# Mutating a minibinder against very short patch repair endonuclease

The target was very short patch repair endonuclease from Pseudomonadota.

Target sequence: MDRLSPERRSWLMSRIRGANTKPEIEVRSMLHRMGYRFRLHRRDLPGTPDIVLPGRGTVVFVHGCFWHGHVCKRTKMPKSRTKYWVEKIETNRSRDSRKRRGIRALGWKVVIVWECELKRPDKLAKKLQRALGD

Starting binder sequence: MVFDLGGDRMAFVFEKDAITILVEEDGLMLYNEETGRTLRLPNADDASPEQLRQLRELAARPGVSPELRELLEIYLDAADAR

Computed backbone of the complex, before any changes:
């Protein structure tokens, strides 16, 4: 049978239509509540950062922990095909580093927000305040 | 093949199609192994017309595997029902 199992299909539907707030939206909401002005969709910058704060000379990337190689409690490396996944994650890290270098070369500061940091919003807010000033 | 990523996330690897899909907390990330390009899809309610068009094109490709098509159609059906 070429179809997904009923359990996997149900799980997938719940993730696709779930009430979970997108991590980018959570970070934008936090910045808004803290009083910062920001813009989205600056395609003239390398890497197309998720959030741009021109008044603070800062861009913010919101990264999923697994795909971008963040080592944290939420990240689990698959047990099978380990070499494949290690190489894929390293390729992603290299791409991320090139994006950051390009943005910094234009005079911007770069802040990375990892999805796991959203679990401790008070700590994340302090990180953002330190990076952005006021 | 399907890999558990922890945190109620999964990776679906469709080797015949050269496509990997990460199901994350905030949507799907679709990676084309042949081109190295990614397509990030939000939760279906937030999908743009361009994102949906790209997904329909992928689902309509000759030779696309039935399992990949089914996953893509689940997303498209959810987006159409909004």
């Amino acid at each position: 049978m070429d179809r997904l199992s009923p359990e996997r299909r149900s799980w997938l539907m719940s993730r696709i239509r779930g009430a979970n707030t997108k991590p980018e939206i959570e970070v934008r909401s936090m910045l808004h509540r803290m009083g910062y002005r920001f813009r989205l969709h600056r395609r003239d910058l390398p890497g197309t950062p998720d959030i741009v704060l021109p008044g603070r000379g800062t861009v913010v990337f919101v990264h999923g922990c697994f795909w971008h190689g963040h080592v944290c409690k939420r990240t689990k490396m698959p047990k099978s095909r380990t070499k494949y996944w290690v190489e894929k994650i390293e390729t992603n890290r290299s791409r991320d580093s090139r994006k950051r270098r390009g943005i910094r070369a234009l005079g911007w500061k770069v802040v990375i927000v990892w999805e796991c940091e959203l679990k401790r919003p008070d700590k994340l807010a302090k990180k953002l305040q330190r990076a952005l000033g006021d | 093949m399907v890999f558990d990523l922890g945190g109620d996330r999964m990776a679906f690897v469709f080797e015949k199609d050269a496509i990997t899909i990460l199901v994350e907390e905030d949507g799907l990330m679709l990676y084309n192994e042949e081109t190295g390009r990614t397509l990030r899809l939000p939760n279906a309610d937030d999908a743009s017309p361009e994102q949906l068009r790209q997904l329909r094109e992928l689902a309509a490709r000759p030779g696309v595997s039935p399992e990949l098509r089914e996953l893509l159609e689940i997303y498209l059906d959810a987006a159409d029902a909004r």

All structures and effects on binding described here were predicted by computation, not measured.

## The second helix and the loops

Step 1 changed A to I at position 78, in the binder's second helix, and predicted binding was weaker. Isoleucine added hydrophobic bulk, but neither version could be placed reliably on the target, so no contact explained the difference. The starting design remained the incumbent, the best design so far and the basis for the next mutation.

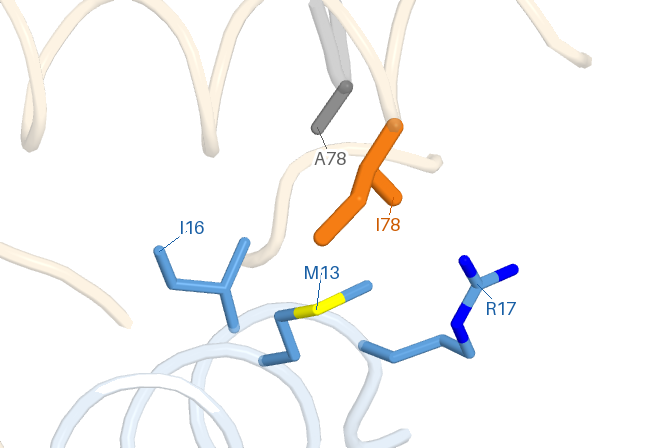
A to I at position 78, with the old side chain gray, the new one orange, and target residues M13, I16 and R17 blue. Only one of the repeated predictions is pictured each time, with dashes for its possible hydrogen bonds; the text counts only contacts that most of the models share.

Step 2 changed D to R at position 26, in a loop, and was predicted to improve binding. The binder now had a defined placement, with its arginine lying against target N20 and P23, hydrogen bonding to the T21 backbone and forming a salt bridge with target E26. A long, positive side chain probably suited that acidic neighbor better than a short, negative one. This variant became the incumbent.

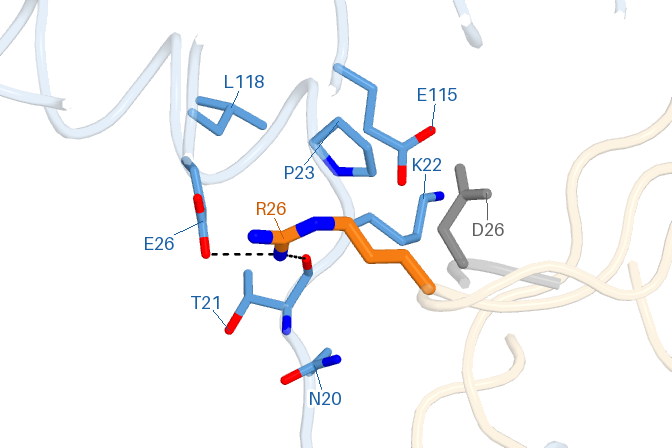
D to R at position 26, among target N20, T21, P23 and E26.

Step 3 changed E to K at position 33, in another loop, and predicted binding was much weaker. The glutamate had formed a salt bridge with target K88, whereas the variant had no reliable placement. Turning an attraction into a repulsion between lysines was the likely cause, and E33 stayed.

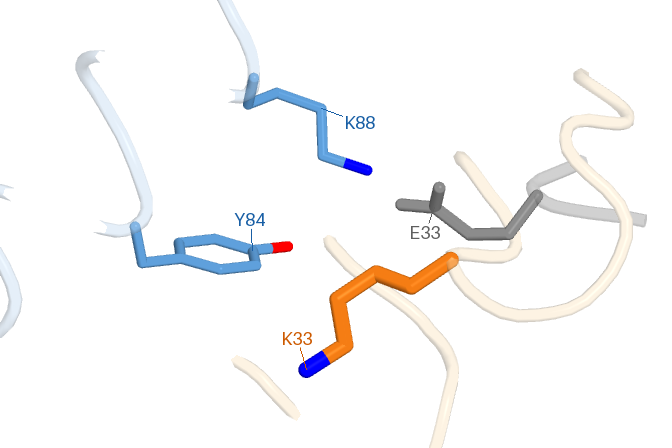
E to K at position 33, overlaid on the earlier pose beside target Y84 and K88.

Step 4 changed E to I at position 25, also in a loop, and left predicted binding essentially unchanged. The glutamate had made a salt bridge with target K119 and a backbone hydrogen bond to R15; isoleucine only grazed target R15 and E115. New contacts elsewhere, including a salt bridge from binder R9 to target E115, may have offset the loss. The mutation was not kept.

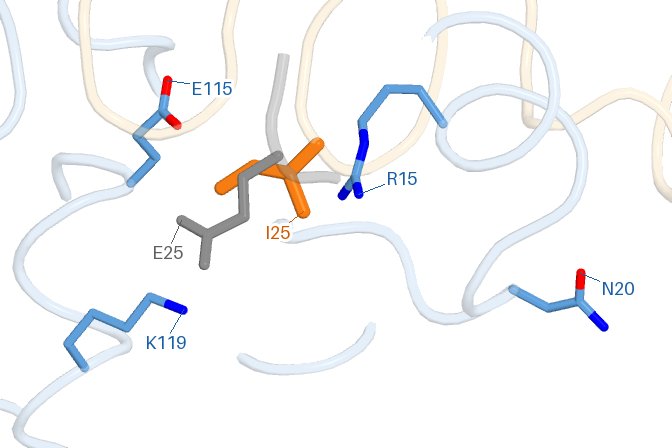
E to I at position 25, with target R15, E115 and K119.

## Around target W11 and K88

Step 5 combined F to K at position 12, in the second strand, with D to S at position 45, in a loop. The pair was predicted to impair binding severely. Binder F12 had rested against target R8 and W11, while D45 only brushed target R17. The variant could not be placed with confidence and was discarded. Putting a positive charge beside R8 was a plausible cause, although neither mutation was tested alone.

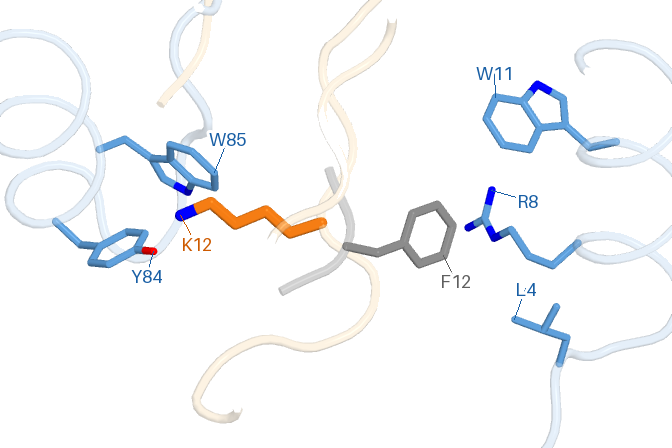
F to K at position 12, superimposed on the earlier pose near target R8 and W11.

Step 6 paired D to M at position 8, in a loop, with Y to G at position 75, in the second helix, and predicted binding was far weaker. Binder D8 had lightly touched target W11 and R15, and Y75 had packed against target I16. Glycine removes such packing and tends to destabilize helices, but with no dependable model of the complex, the blame could not be divided. Both mutations were dropped.

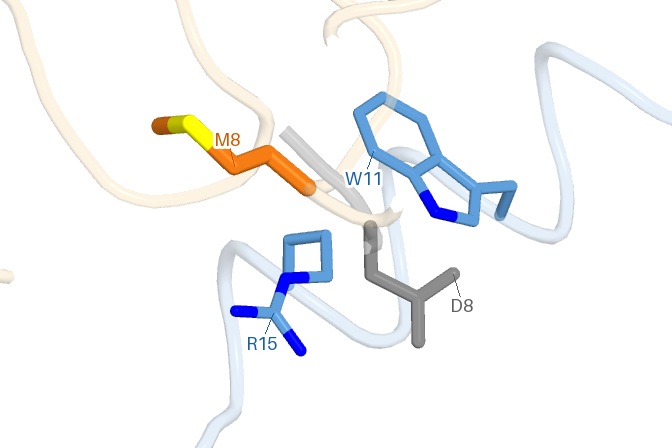
D to M at position 8, overlaid on the earlier pose with target W11 and R15.

Step 7 changed E to N at position 33 and was predicted to impair binding. The salt bridge with target K88 became a hydrogen bond. Together with step 3, this suggested an electrostatic order opposite that lysine: a negative side chain did best, a neutral one worse and a positive one worst. The incumbent kept its glutamate.

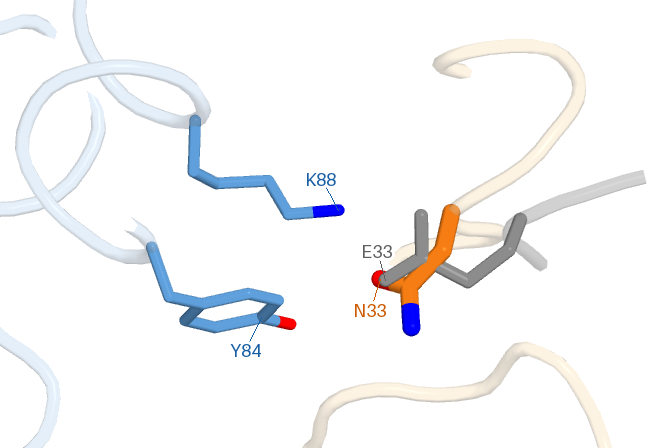
E to N at position 33, beside target Y84 and K88.

Step 8 combined M to R at position 10, in the second strand, with N to K at position 43, in a loop, and predicted binding was much stronger. Arginine preserved methionine's packing against target W11 and added a salt bridge with target E7. Binder N43 had contacted target R17 and G18, hydrogen bonding to the latter's backbone; lysine instead lay along G18, A19 and N20.

Elsewhere, binder F12 reached target L12, binder A44 met target I16, and binder D45 formed a backbone hydrogen bond with target G18. Either mutation or both could have supplied the gain, and both entered the incumbent.

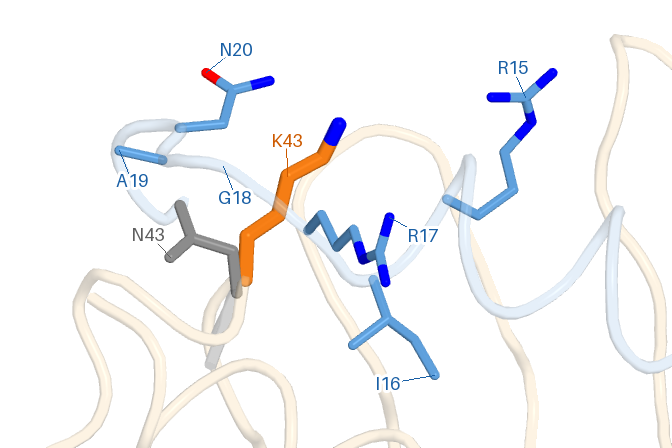
N to K at position 43, alongside target R17, G18, A19 and N20.

## The first two strands and nearby loops

Step 9 changed L to Y at position 5, in the first strand, and predicted binding was stronger. Both residues packed against target F66 and P78, but the tyrosine's backbone also hydrogen bonded to that of target K76. Binder F3 gained contact with target S80, while binder D4 lost its salt bridge with K76. The aromatic ring may have seated the strand more favorably. Y5 was carried forward.

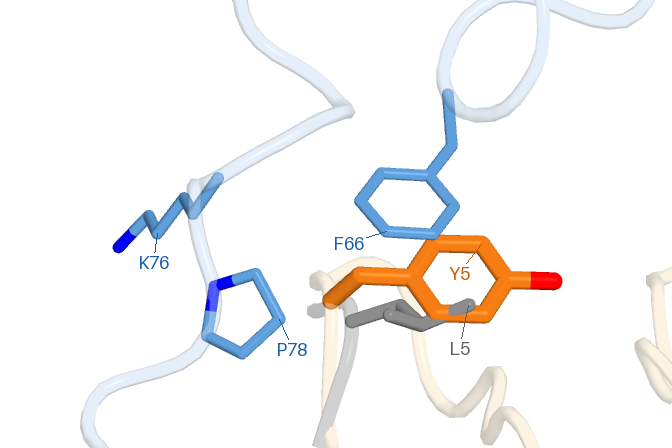
L to Y at position 5, with target F66, K76 and P78.

Step 10 changed E to Q at position 15, in a loop, and was predicted to impair binding greatly. Glutamate had formed a salt bridge with target R81, but glutamine found no consistent partner. Binder M1, V2 and F3 also lost contacts, although others appeared farther along the chain. Since the two side chains are nearly the same size, the charge was probably what mattered. E15 was retained.

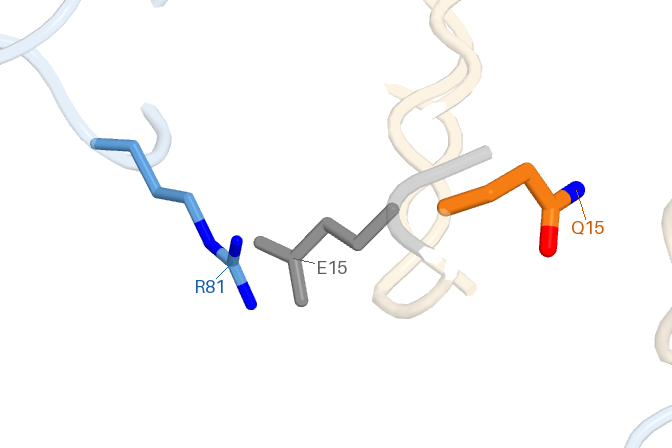
E to Q at position 15, near target R81.

Step 11 changed R to I at position 10, and predicted binding was much weaker. Arginine had paired with target E7 while lying against W11; the isoleucine variant had no trustworthy placement and was set aside. A short, branched hydrocarbon could not supply that salt bridge. This supported a role for R10 in step 8, without showing what K43 had contributed.

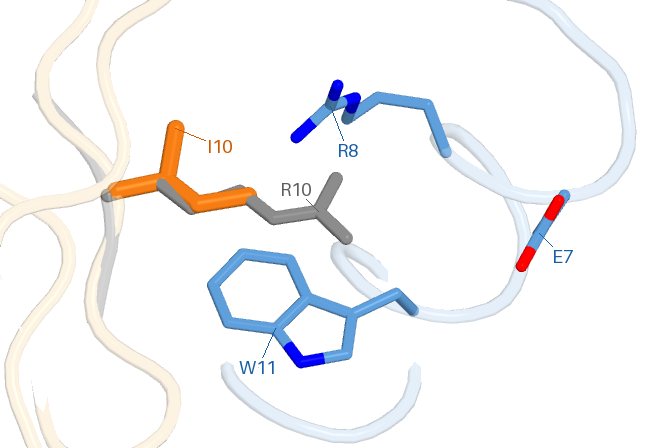
R to I at position 10, with target E7, R8 and W11.

Step 12 changed R to E at position 9, in the second strand, and was predicted to impair binding sharply. Binder R9 had hydrogen bonded to target T75 and the backbone of R74. The variant's position on the target was uncertain, but a glutamate side chain cannot donate a hydrogen bond to a backbone carbonyl as arginine can, which may explain the loss. The incumbent stood.

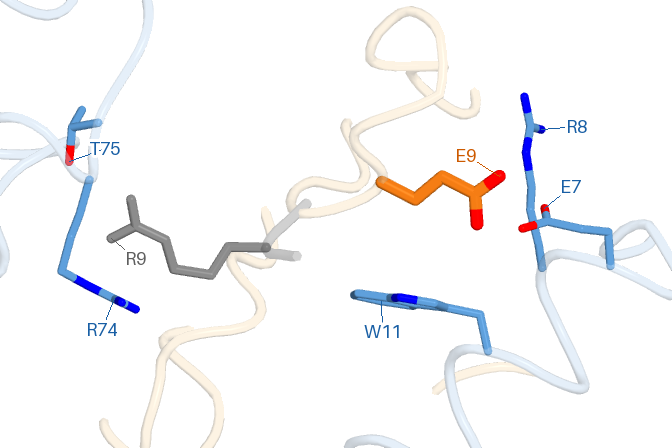
R to E at position 9, laid over the earlier pose near target E7, R74 and T75.

Step 13 changed E to K at position 25, giving far weaker predicted binding. In this incumbent, E25 formed salt bridges with target R74 and K119, whereas the lysine variant had no well-defined binding mode. Isoleucine had been tolerated here in an earlier design, so repulsion from those basic residues was a likelier cause than loss of the acid alone. E25 remained.

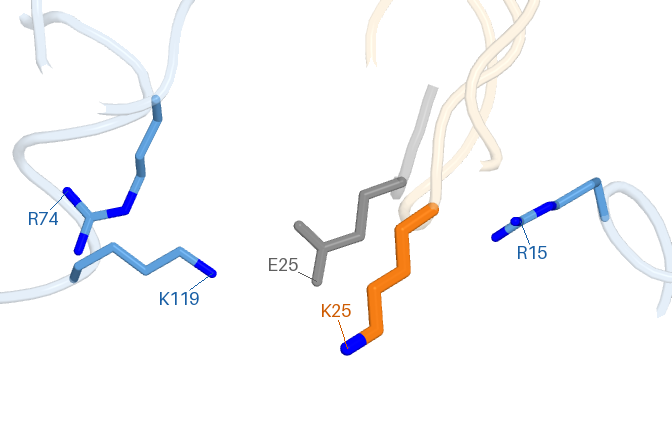
E to K at position 25, among target R15, R74 and K119.

## Across the sheet and the second helix

Step 14 combined F to T at position 3, in the first strand, with R to H at position 40, in the fifth. Predicted binding was much weaker. Binder F3 had spread across target P78, S80, R81 and W85; the smaller threonine kept only P78 and W85, adding a hydrogen bond to the latter.

Binder R40 had formed salt bridges with target E24 and D50 and a hydrogen bond to the V62 backbone, whereas histidine merely skimmed target K22 and E24. Binder Y5, R9 and E15 also lost polar contacts, despite gains elsewhere. Either mutation could have been costly, and neither was kept.

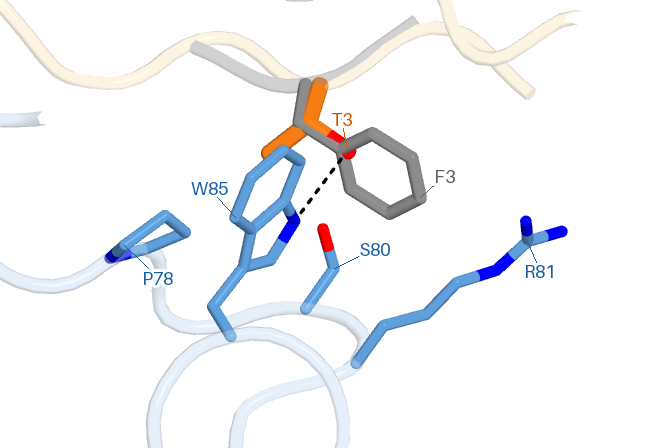
F to T at position 3, with target P78, S80, R81 and W85.

Step 15 paired V to I at position 23, in the third strand, with E to F at position 70, in the second helix, and was predicted to impair binding severely. Binder V23 had sat against target W11 and R15. Binder E70 had packed against target L4, hydrogen bonded to its backbone and formed a salt bridge with target R9. The variant lacked a reliable placement and was rejected. Lost polar bonds at position 70, crowding at 23, or both may have been responsible.

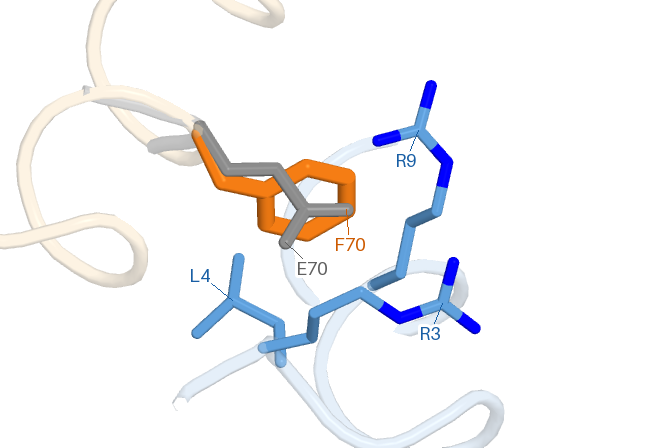
E to F at position 70, superimposed on the earlier pose with target R3, L4 and R9.

Step 16 combined D to N at position 46, in a loop, with I to F at position 74, in the second helix, and predicted binding was far weaker. Asparagine still touched target A19 but lost aspartate's hydrogen bond to the N20 backbone. Phenylalanine met the same target residues as isoleucine: R9, L12 and M13. Contacts also shifted at binder R26, K43 and A44, suggesting that the missing bond or the larger ring had disturbed the fit. The incumbent was unchanged.

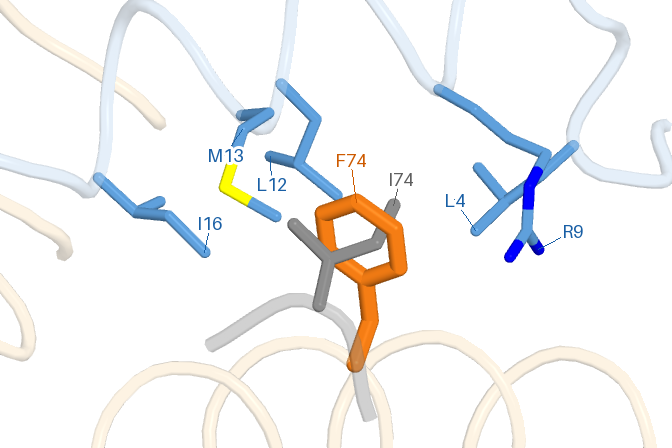
I to F at position 74, facing target R9, L12 and M13.

Step 17 changed F to Y at position 12 and was predicted to impair binding greatly. Both rings lay against target W11 and L12, so the local contacts did not explain the result. However, binder R9 lost its hydrogen bond to target T75 and binder R10 its salt bridge with target E7, while binder E33 gained a hydrogen bond to target Y84. The added hydroxyl may have displaced the strand. F12 stayed.

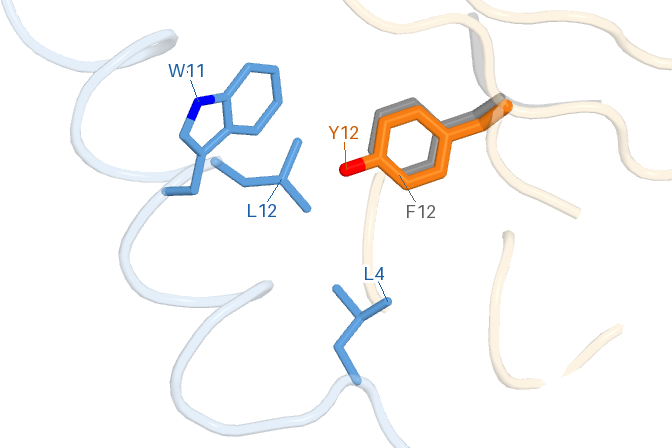
F to Y at position 12, beside target L4, W11 and L12.

Step 18 paired R to Y at position 10 with E to D at position 70, and predicted binding was much weaker. Binder R10 had engaged target E7 and W11, and binder E70 had held target L4 and R9. The variant yielded no dependable complex and was dropped. Tyrosine lacks arginine's charge, and aspartate may have been too short to reach glutamate's partners, but their separate effects were unknown.

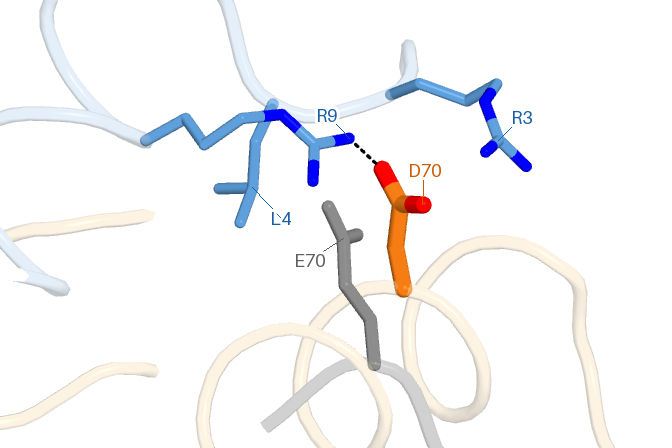
E to D at position 70, near target R3, L4 and R9.

Step 19 combined Y to L at position 5 with M to E at position 29, in the fourth strand, and was predicted to impair binding sharply. Leucine kept the packing against target F66 and P78 but lost the backbone hydrogen bond with K76. Glutamate, like methionine, contacted target W67. Step 9 had already shown leucine to be less favorable at position 5, and placing a charge against tryptophan probably added to the cost. Neither mutation was adopted.

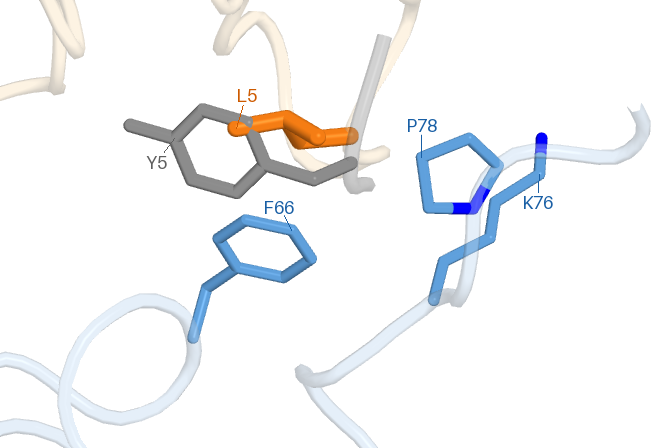
Y to L at position 5, alongside target F66, K76 and P78.

## The whole interface

The best design was the incumbent established in step 9. It carried L to Y at position 5, M to R at position 10, D to R at position 26 and N to K at position 43. Its interface was modelled with confidence, and its predicted binding was much stronger than that of the starting design.

Final binder sequence: MVFDYGGDRRAFVFEKDAITILVEERGLMLYNEETGRTLRLPKADDASPEQLRQLRELAARPGVSPELRELLEIYLDAADAR

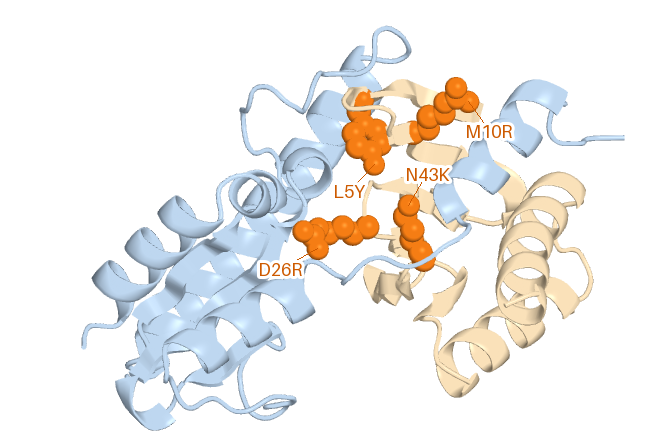
The final complex, with the target pale blue, the binder pale orange and the side chains that differ from the start shown as orange spheres.

The predictions favored charges matched to each local patch of the target. Arginine suited binder position 10, beside target E7 and W11, and position 26, along target N20 to P23. Binder R9 supplied hydrogen bonds to target R74 and T75. Glutamate suited positions 15 and 33, opposite target R81 and K88, while position 25 tolerated glutamate or isoleucine. Binder R40 against target E24 and D50, K43 along target G18 to N20, and E70 against target L4 and R9 also appeared useful, although they were mutated only in pairs.

For packing, the predictions favored tyrosine at position 5, against target F66 and P78, and phenylalanine at position 12, against target W11 and L12. Paired mutations gave less certain support for keeping binder F3, M29, I74 and Y75. The changes to avoid, by these predictions, were charge reversals at positions 9, 25 and 33, loss of charge at 10, 15 and 33, and even the addition of a hydroxyl to the ring at position 12.